The target is mevalonate kinase from Liberibacter, or possibly one domain of it. The site is a patch of helices and loops that mixes hydrophobic side chains, charged groups and exposed backbone.

Target sequence: MRKQILKKNKISSKSPAKVILSGEYSTLYGGASLAMAVSLYLKASIEIIDLPIIRIIKKKPVSYSLEEYKTIASRIDHKYKDFLAGFIPITDVLNRTDDLILYILHRNINDYPITGLSISIDSMIPIGRGFGSSSAIISALSLVLREITNKPFQNKDDFIKETGYIERLQHGKYGLIDSTTIIKGGVIYINNSNITQYSNIEGEWWAVDTGEPESFTGECVSFIDKNFSKSVIWNEFNSVTNNIIDNIQKKDLKNLYDNIRNNHYLLQSINVVPPLISKFISSIEYEGGSAKISGAGSIKGEKAGLVLVAGYDPRKLSSLYGYTCHKIKGEKNGTILTESLC

Starting minibinder, 94 residues: MSPAARRLLEVIARLERRFGEDFEDELAEAFEEFAEYYAEKTGDSPEEIVLNAMAAALFSVAYAHGPLFTPEELEEIRRALSGFPRLRRFASYL

The two are predicted to dock like this:
């Protein structure tokens, strides 16, 4: 009828989470990384409003005047220059509440001047567990902002690059694997600059949240560099990655699950799997399943973030350990616009 | 010239050969920005400004485009930056 007259006032997007199938540390030593987009989602919406404010609707809604927004954006640009010049650490650049969201706005609509915006974020993706929550929020918001300003990314490579760039400001590290996997969907292989997308895989998958690791990623990287930088184990990690790719292409779930186990044993041998997590994974293996950590793991404590489980329903075992568990499947779609309804 | 300055210039020259004029242009633009920044914000001598700005320009380009570099190139850049006190601790972000 008169849809064009009503015009879309609300533009929405959806980003998947990701898990690492293999190669968490391998790219540091000339190897490859393999990740899968999964069916846990972040939803982002943006609406043009008549009030001259930026409204952010999360757990605790907050509003900024357009003047406050411009002041904050300018401060972030100054802090980023100070970081690049060597005067402040990256952690001081996006260090206040909502700095990430406001900086995403600044990067994508810094000349959007006349009306206000309402931003809504609804996420099922656990934070700080290795699911790619940062890449999911950055890509979902960037996509809706580029749509509403009629300045779409020219291609997915530019989209991935922009997402990864903003993520480095948040965490100090840039990884192509998270942004590529979340934006493209499916299964993503990266070796240096070579990116290959494989078809989504079927299977029985679960993600177990074992709690936030006590080691931060930089601590784990330093430990591995000191003790394993010249190790032949990186060849074994790469062999497992190539076997998983072959299993995916041949739809060989049995051998795929076996290679998930093989990857776990390699990760365990470089001491990034805490003993309690090794015990949990062993219990899954005893029941006939396969499991591995997904992400950096931890060199100390009892928590390792995400544990990926295949071929066995771990909900009873997870409950005994006090872990939450999510049934997941591979997601073929990356970050996409969803239909907007008035 | 100092060993740090020599190492920096050698790394830049190798990267310019690999990446060509687009890298040269981006690095030159960044250099001009950081030279002005250091001249305004520090008491560095003119020679210090040139070298520190060149190091900051290299860090800026590498930080923005890190995935385009090989692990060996990133290690060379980190080593070059280690000779510049303001940037030494930040080399690990690459």
């Amino acid at each position: 009828m008169r849809k064009q007259i009503l015009k879309k006032n609300k533009i929405s997007s959806k980003s998947p989470a990701k898990v690492i199938l293999s190669g968490e540390y391998s790219t540091l030593y000339g190897g490859a990384s393999l990740a899968m987009a999964v069916s846990l989602y972040l939803k982002a919406s943006i609406e043009i409003i008549d009030l001259p404010i930026i409204r952010i609707i999360k757990k605790k809604p907050v509003s900024y005047s357009l003047e406050e927004y411009k002041t904050i954006a300018s401060r972030i640009d100054h802090k980023y220059k100070d970081f690049l010049a060597g005067f402040i650490p990256i952690t001081d650049v996006l260090n206040r509440t909502d700095d990430l969201i406001l900086y995403i706005l600044h990067r994508n609509i810094n000349d959007y001047p006349i009306t206000g915006l309402s931003i809504s974020i609804d996420s099922m993706i656990p934070i700080g567990r290795g699911f790619g929550s940062s890449s999911a929020i950055i890509s979902a918001l960037s996509l809706v902002l580029r749509e509403i300003t009629n300045k779409p990314f020219q291609n997915k490579d530019d989209f991935i690059k922009e997402t990864g760039y903003i993520e480095r400001l948040q965490h100090g590290k840039y990884g192509l694997i998270d942004s590529t996997t979340i934006i493209k969907g499916g299964v993503i292989y990266i070796n240096n600059s070579n990116i290959t997308q494989y078809s989504n895989i079927e299977g029985e998958w679960w993600a177990v949240d074992t709690g936030e690791p006590e080691s931060f990623t930089g601590e784990c990287v330093s430990f591995i560099d000191k003790n394993f930088s010249k190790s032949v184990i990186w060849n074994e990690f790469n062999s497992v990655t190539n076997n998983i790719i072959d299993n995916i292409q041949k739809k060989d779930l049995k051998n795929l699950y076996d290679n998930i186990r093989n990857n776990h044993y390699l990760l365990q041998s470089i001491n990034v799997v805490p003993p309690l997590i090794s015990k949990f994974i062993s219990s899954i293996e005893y029941e006939g399943g396969s499991a591995k950590i997904s992400g950096a793991g931890s060199i100390k404590g009892e928590k390792a973030g995400l544990v990926l489980v295949a071929g066995y329903d771990p909900r009873k075992l997870s409950s005994l350990y006090g872990y939450t568990c999510h049934k997941i499947k591979g997601e073929k779609n990356g970050t996409i616009l969803t239909e907007s309804l008035c | 010239m100092s060993p740090a300055a020599r190492r920096l210039l050698e790394v830049i020259a190798r990267l310019e050969r690999r990446f060509g004029e687009d890298f040269e242009d981006e690095l030159a633009e960044a250099f001009e920005e950081f030279a002005e920044y250091y001249a305004e914000k520090t008491g560095d001598s003119p020679e210090e400004i040139v070298l520190n700005a060149m190091a900051a320009a290299l860090f800026s380009v590498a930080y923005a485009h890190g995935p385009l570099f090989t692990p060996e190139e990133l290690e060379e850049i980190r080593r070059a930056l280690s000779g510049f006190p303001r940037l030494r601790r930040f080399a690990s972000y690459l």

Every structure and binding outcome here comes from prediction, not measurement.

At the start, the binder's Phe34, Tyr37 and Tyr38 on helix 2 lie along the target's Lys81 to Phe87 stretch. On helix 3, Phe59 and Ser60 meet target Leu84, while Tyr63 reaches target Arg168. Helix 5 sets Arg86, Phe90 and Tyr93 around target Phe83 to Ile90. Each mutant is built on, and compared with, the best design so far, called the baseline.

When it comes to Tyr37Asp/Tyr63Arg, predicted binding gets worse. The short Asp37 gives up tyrosine's packing against target Lys81, Ala85 and Phe87 and its hydrogen bond to Asp82. Arg63 still hydrogen bonds to target Arg168 but leaves Tyr80 and Phe83. Either lost ring could be responsible.

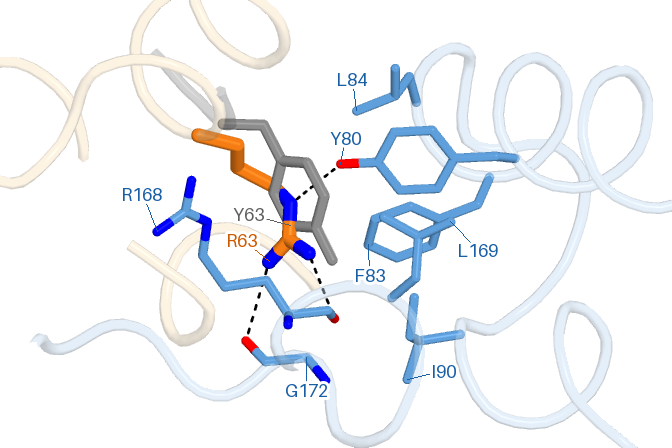
Tyr63Arg, with the old side chain gray, the new one orange, and target residues including Tyr80, Phe83 and Arg168 blue. Here and below, any dashes link polar atoms that lie close in one sampled model; the text counts only contacts that most of the models share.

Following Tyr38His/Tyr63Ser, the binder is predicted to bind more weakly. His38 still touches target Ala85 but loses the hydrogen bond to its backbone and the contact with Phe87. Ser63 hydrogen bonds to target Arg168 yet seems too small to reach the aromatic rings nearby.

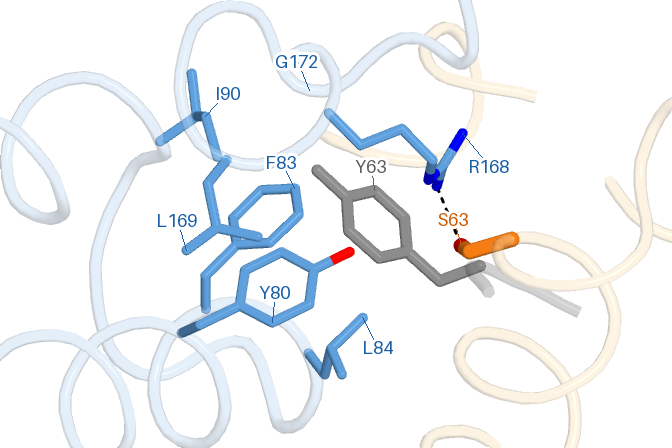
Tyr63Ser beside target Tyr80, Phe83 and Arg168.

Modelled binding, given Lys41Leu/Ser60Asp, drops sharply, and no reliable complex emerges. In the baseline, Ser60 rests against target Leu84 and Lys41 only grazes target Asp82. Pressing a carboxylate against leucine may be costly, though the two replacements cannot be separated.

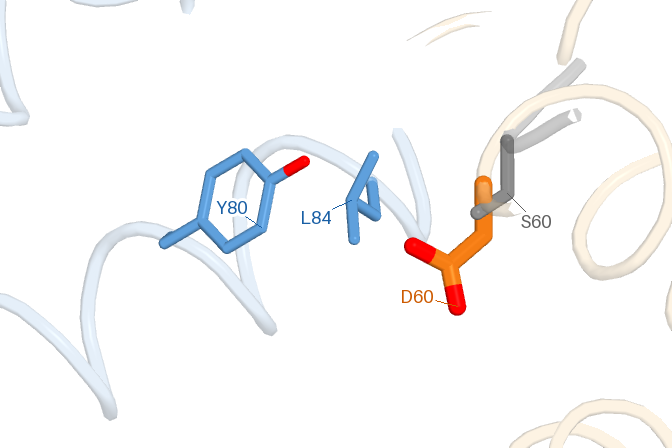
Ser60Asp near target Tyr80 and Leu84.

Tyr38Phe/Arg86Lys, compared with the baseline, produces far looser predicted binding. Both replacements look conservative, yet the binder can no longer be placed with confidence. Phenylalanine lacks the hydroxyl that Tyr38 offers to the backbone of target Ala85, and lysine lacks the flat guanidinium of Arg86, a residue that lies against target Phe87. Either difference may matter.

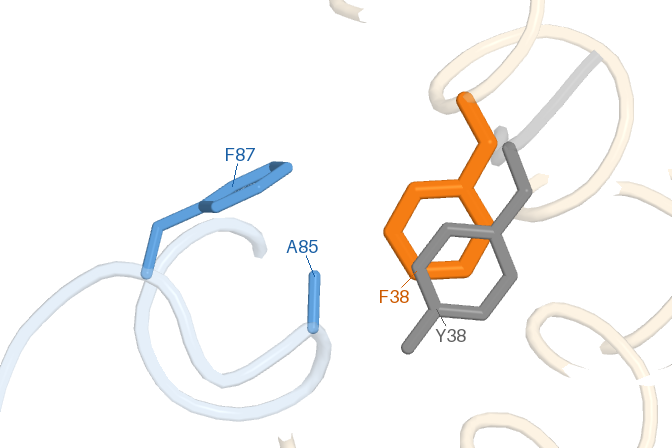
Tyr38Phe beside target Ala85 and Phe87.

Tyr37Arg/His65Arg is predicted to strongly disfavor complex formation. Arg37 forms a salt bridge with target Asp82 but abandons Ala85 and Phe87, while binder position 65 makes no lasting contact before or after. A new charge pair, it seems, need not repay lost aromatic packing.

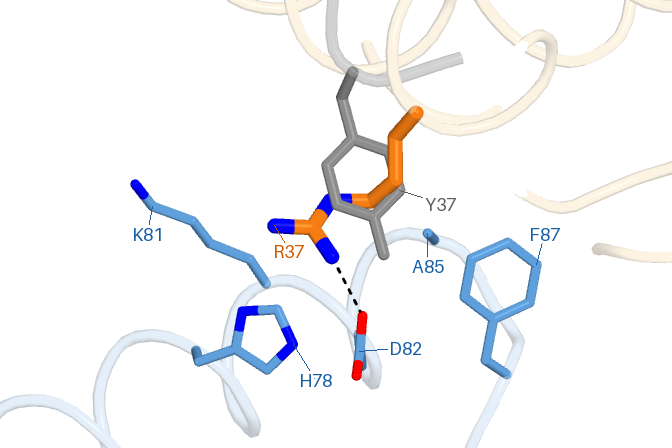
Tyr37Arg among target Lys81, Asp82, Ala85 and Phe87.

Now, when it comes to Tyr63Phe/Phe90Arg, predicted binding gets better, and this mutant becomes the baseline. Phe63 keeps the packing against target Tyr80, Phe83 and Arg168 and adds Leu169. Arg90 trades packing against target Ile88 and Pro89 for hydrogen bonds to the backbone of Phe83, Gly86 and Ile88. Arginine plausibly suits this spot because carbonyls lie exposed where a helix ends. The backbone of binder Ala64 also gains a hydrogen bond to target Arg168.

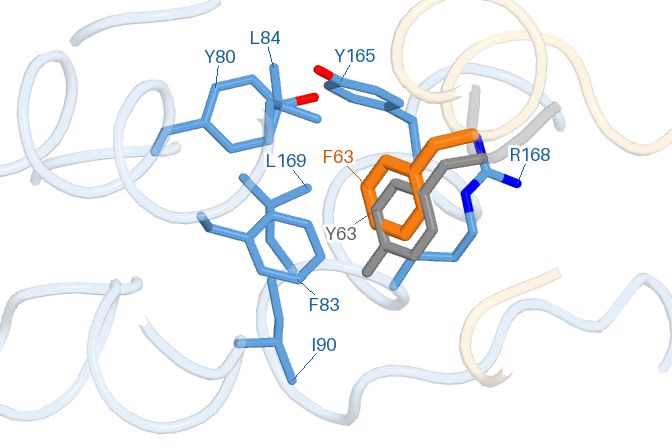
Tyr63Phe among target Tyr80, Phe83, Arg168 and Leu169.

Following Phe63Gln/Arg90Leu, the binder is expected to bind about as strongly as before, so the baseline stands. Leu90 touches target Phe83 without arginine's backbone bonds, while Gln63 hydrogen bonds to target Tyr80 and the Gly172 backbone. These new polar contacts may offset the losses.

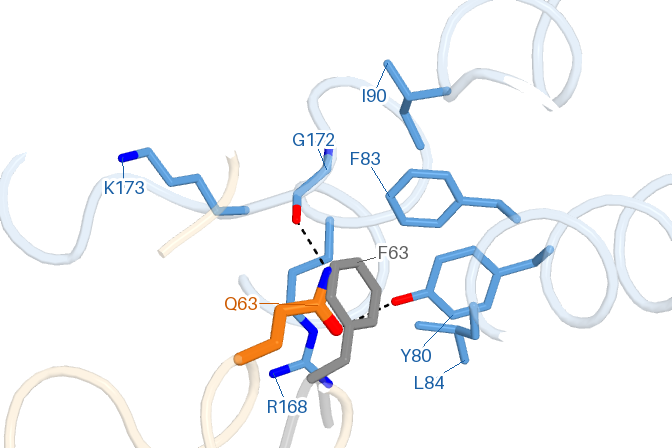
Phe63Gln near target Tyr80, Arg168 and Gly172.

Computed binding, given Ser60Val/Arg90Met, drops steeply. Val60 meets target Leu84 as serine does, and Met90 retains packing against target Phe83 and Gly86 but none of the hydrogen bonds. Since the Leu90 mutant holds level without those bonds, valine's extra bulk may contribute too. Binder Phe63 also slips off target Tyr80.

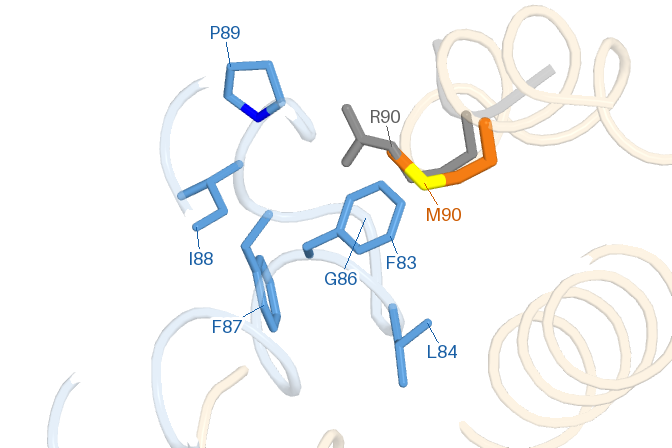
Arg90Met beside target Phe83, Gly86 and Ile88.

Phe34Ile/Phe63Tyr produces looser predicted binding than the baseline. Ile34 no longer reaches target Leu84 and Ala85. The restored Tyr63 touches target Phe83, Arg168 and Gly172 but misses Tyr80 and Leu169. Hydrophobic contact thins on both helices, so neither replacement can be singled out.

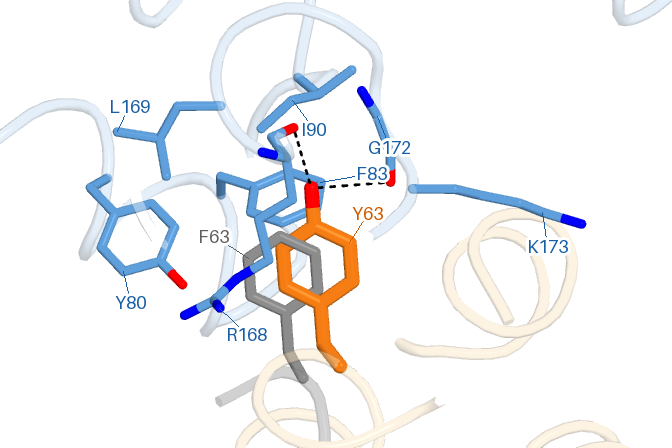
Phe63Tyr among target Tyr80, Phe83, Arg168 and Gly172.

His65Met/Arg90Lys likely disfavors complex formation, by a wide computed margin. Met65 loses the hydrogen bond that His65 makes to target Lys161 in this baseline. Lys90 keeps the positive charge but bonds only to the backbone of target Ile88, suggesting that charge alone cannot replace arginine's spread of donors.

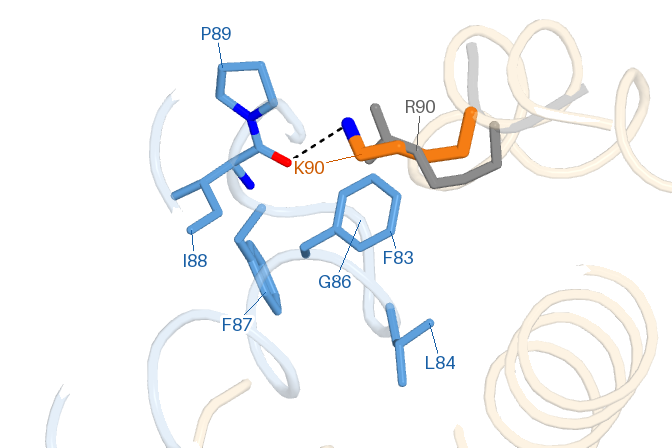
Arg90Lys beside target Phe83, Gly86 and Ile88.

When it comes to Gly66Ala/Arg86Ala, predicted binding stays roughly where it was, and neither replacement is kept. Ala66 merely brushes target Arg168 and Tyr174. Ala86 leaves target Phe87, but binder Lys41 picks up contact with that ring, which may explain why Arg86 appears dispensable here.

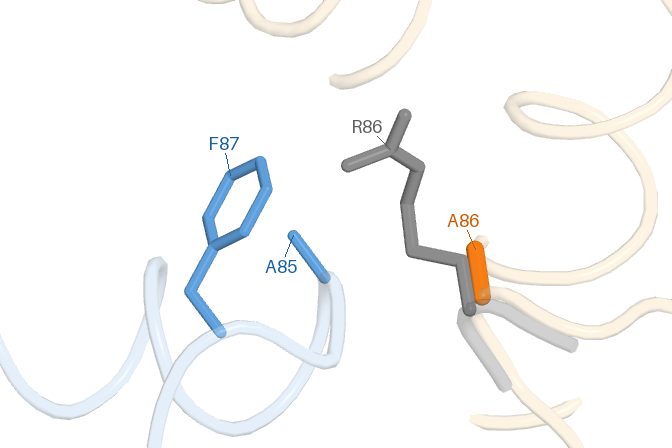
Arg86Ala near target Ala85 and Phe87.

Following Glu21Pro/Gly66Met, the binder is predicted to bind much more weakly, with no dependable binding arrangement. Neither original residue holds a steady contact with the target, so contacts do not explain this. Proline lacks a backbone hydrogen bond donor and might disturb helix 2.

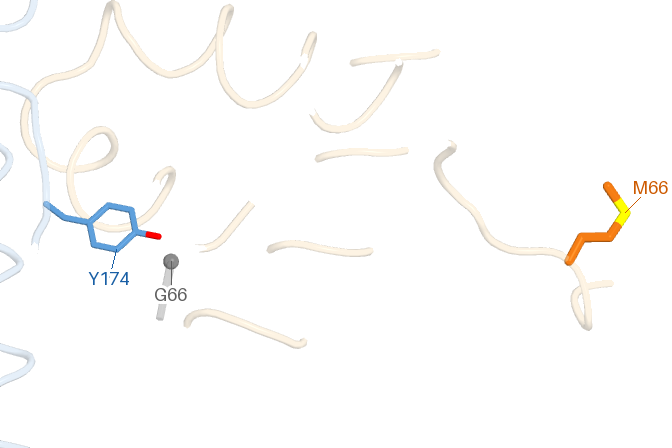
Gly66Met near target Tyr174, with the mutant overlaid on the baseline's pose.

Expected binding, given Ala56Met/Phe63Thr, drops heavily, and the binder's placement becomes uncertain. Threonine cannot match the reach of Phe63 across target Tyr80, Phe83 and Leu169. Methionine may also be too large where Ala56 just skims target Leu84.

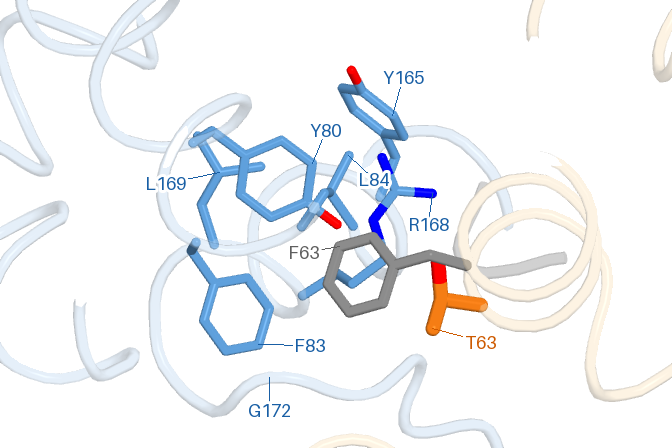
Phe63Thr among target Tyr80, Phe83, Arg168 and Leu169.

Tyr37Arg/Ala64Phe, set against the baseline, produces far looser modelled binding and no trustworthy complex. As in the earlier Arg37 mutant, the ring covering target Ala85 and Phe87 is gone. Phenylalanine may additionally crowd the spot where the small Ala64 meets target Tyr165.

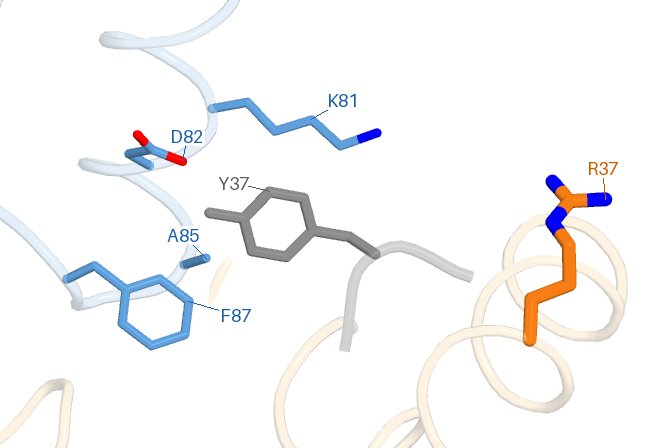
Tyr37Arg overlaid on the baseline's pose, beside target Lys81, Asp82, Ala85 and Phe87.

Phe63Thr/Leu74Tyr is expected to greatly disfavor complex formation, again leaving the binding geometry unresolved. Binder Leu74, on helix 4, has no stable target contact, so tyrosine there could act through the fold. Both Thr63 mutants fare badly, which casts suspicion on threonine, a poor helix former, without isolating it.

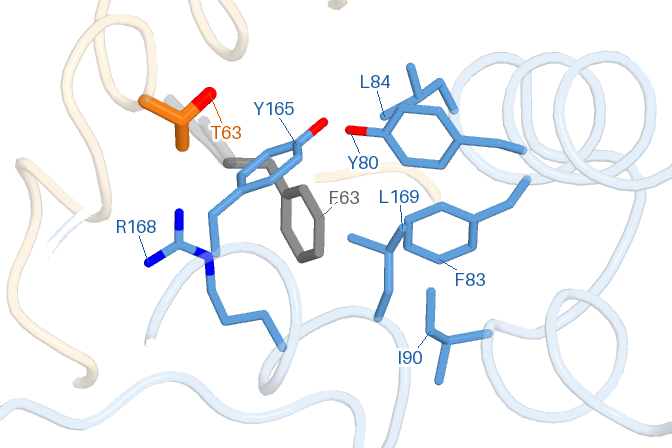
Phe63Thr overlaid on the baseline's pose, near target Tyr80, Phe83, Tyr165 and Arg168.

Now, with Gly66Met/Leu68Asp, predicted binding gets better, and both replacements join the baseline. Two previously idle helix 3 positions engage: Met66 lies against target Arg168, and Asp68 forms a salt bridge with target Lys161. Binder Phe63 adds target Tyr165, though Pro67 leaves target Tyr174. Finding Met66 in an improved mutant suggests that proline was the trouble in Glu21Pro/Gly66Met.

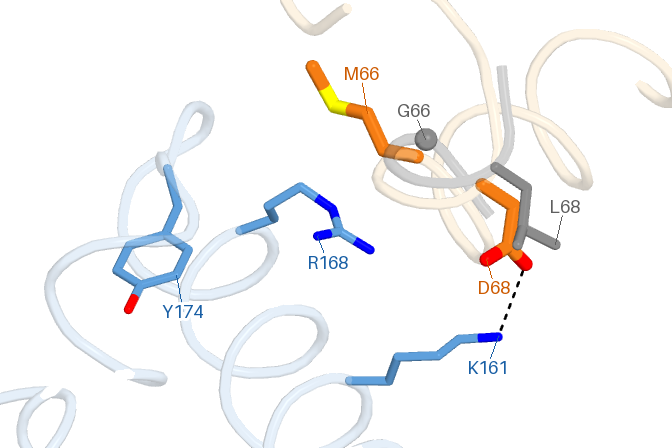
Gly66Met/Leu68Asp with target Lys161, Arg168 and Tyr174.

Following Phe34Tyr/Tyr38Glu, the binder is predicted to bind far more weakly, and it shifts on the target. Tyr34 keeps target Ala85 but loses Leu84, and Glu38 makes no lasting contact. Binder Tyr37 also lets go of target Lys81, Asp82 and Ala85. Added polarity appears to suit this face of helix 2 poorly.

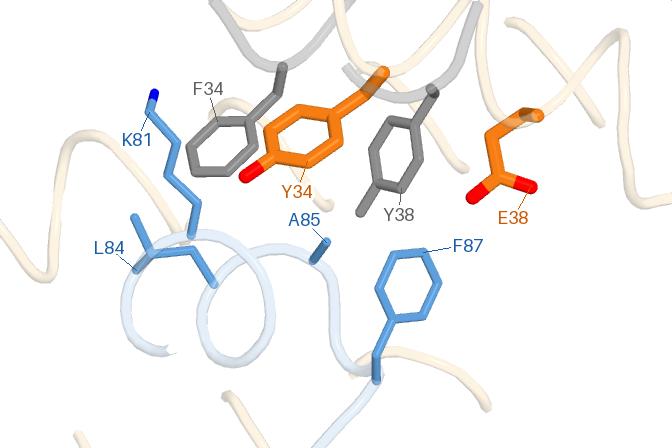
Phe34Tyr/Tyr38Glu beside target Lys81, Leu84, Ala85 and Phe87.

The best design overall carries Tyr63Phe/Gly66Met/Leu68Asp/Phe90Arg. Its predicted binding is far better than the starting design's, and its interface is modelled with confidence.

Final sequence: MSPAARRLLEVIARLERRFGEDFEDELAEAFEEFAEYYAEKTGDSPEEIVLNAMAAALFSVAFAHMPDFTPEELEEIRRALSGFPRLRRRASYL

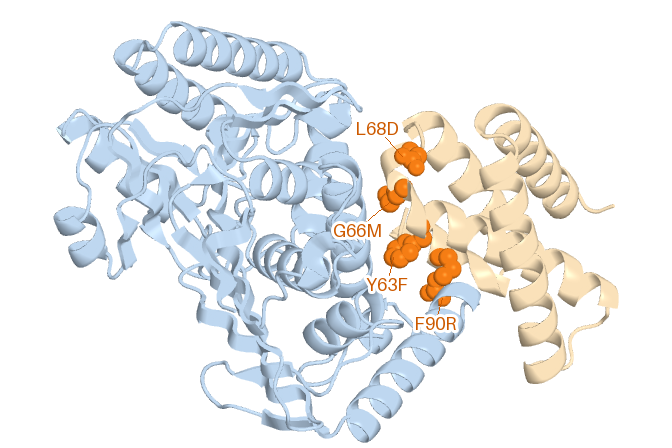
The whole final complex, with the target pale blue, the binder pale orange, and side chains that differ from the start as orange spheres.

The predictions favor a binder that covers the target's Lys81 to Phe87 stretch with aromatic rings: Phe34 and Phe59 for packing, and Tyr37 and Tyr38 for packing plus hydrogen bonds. Binder Tyr93 extends that cover to target Ile90. They favor Phe63 among target Tyr80, Phe83, Tyr165 and Leu169, paired with Arg90 donating to exposed target backbone, although Gln63 with Leu90 does about as well. At the edge, they favor Met66 against target Arg168 together with Asp68 opposite target Lys161.

Because replacements come in pairs, individual preferences remain inferences. With that caution, the predictions favor keeping binder positions 56, 60 and 64 small, and avoiding charged residues at 37 and 38, serine, threonine or arginine at 63, and proline at 21.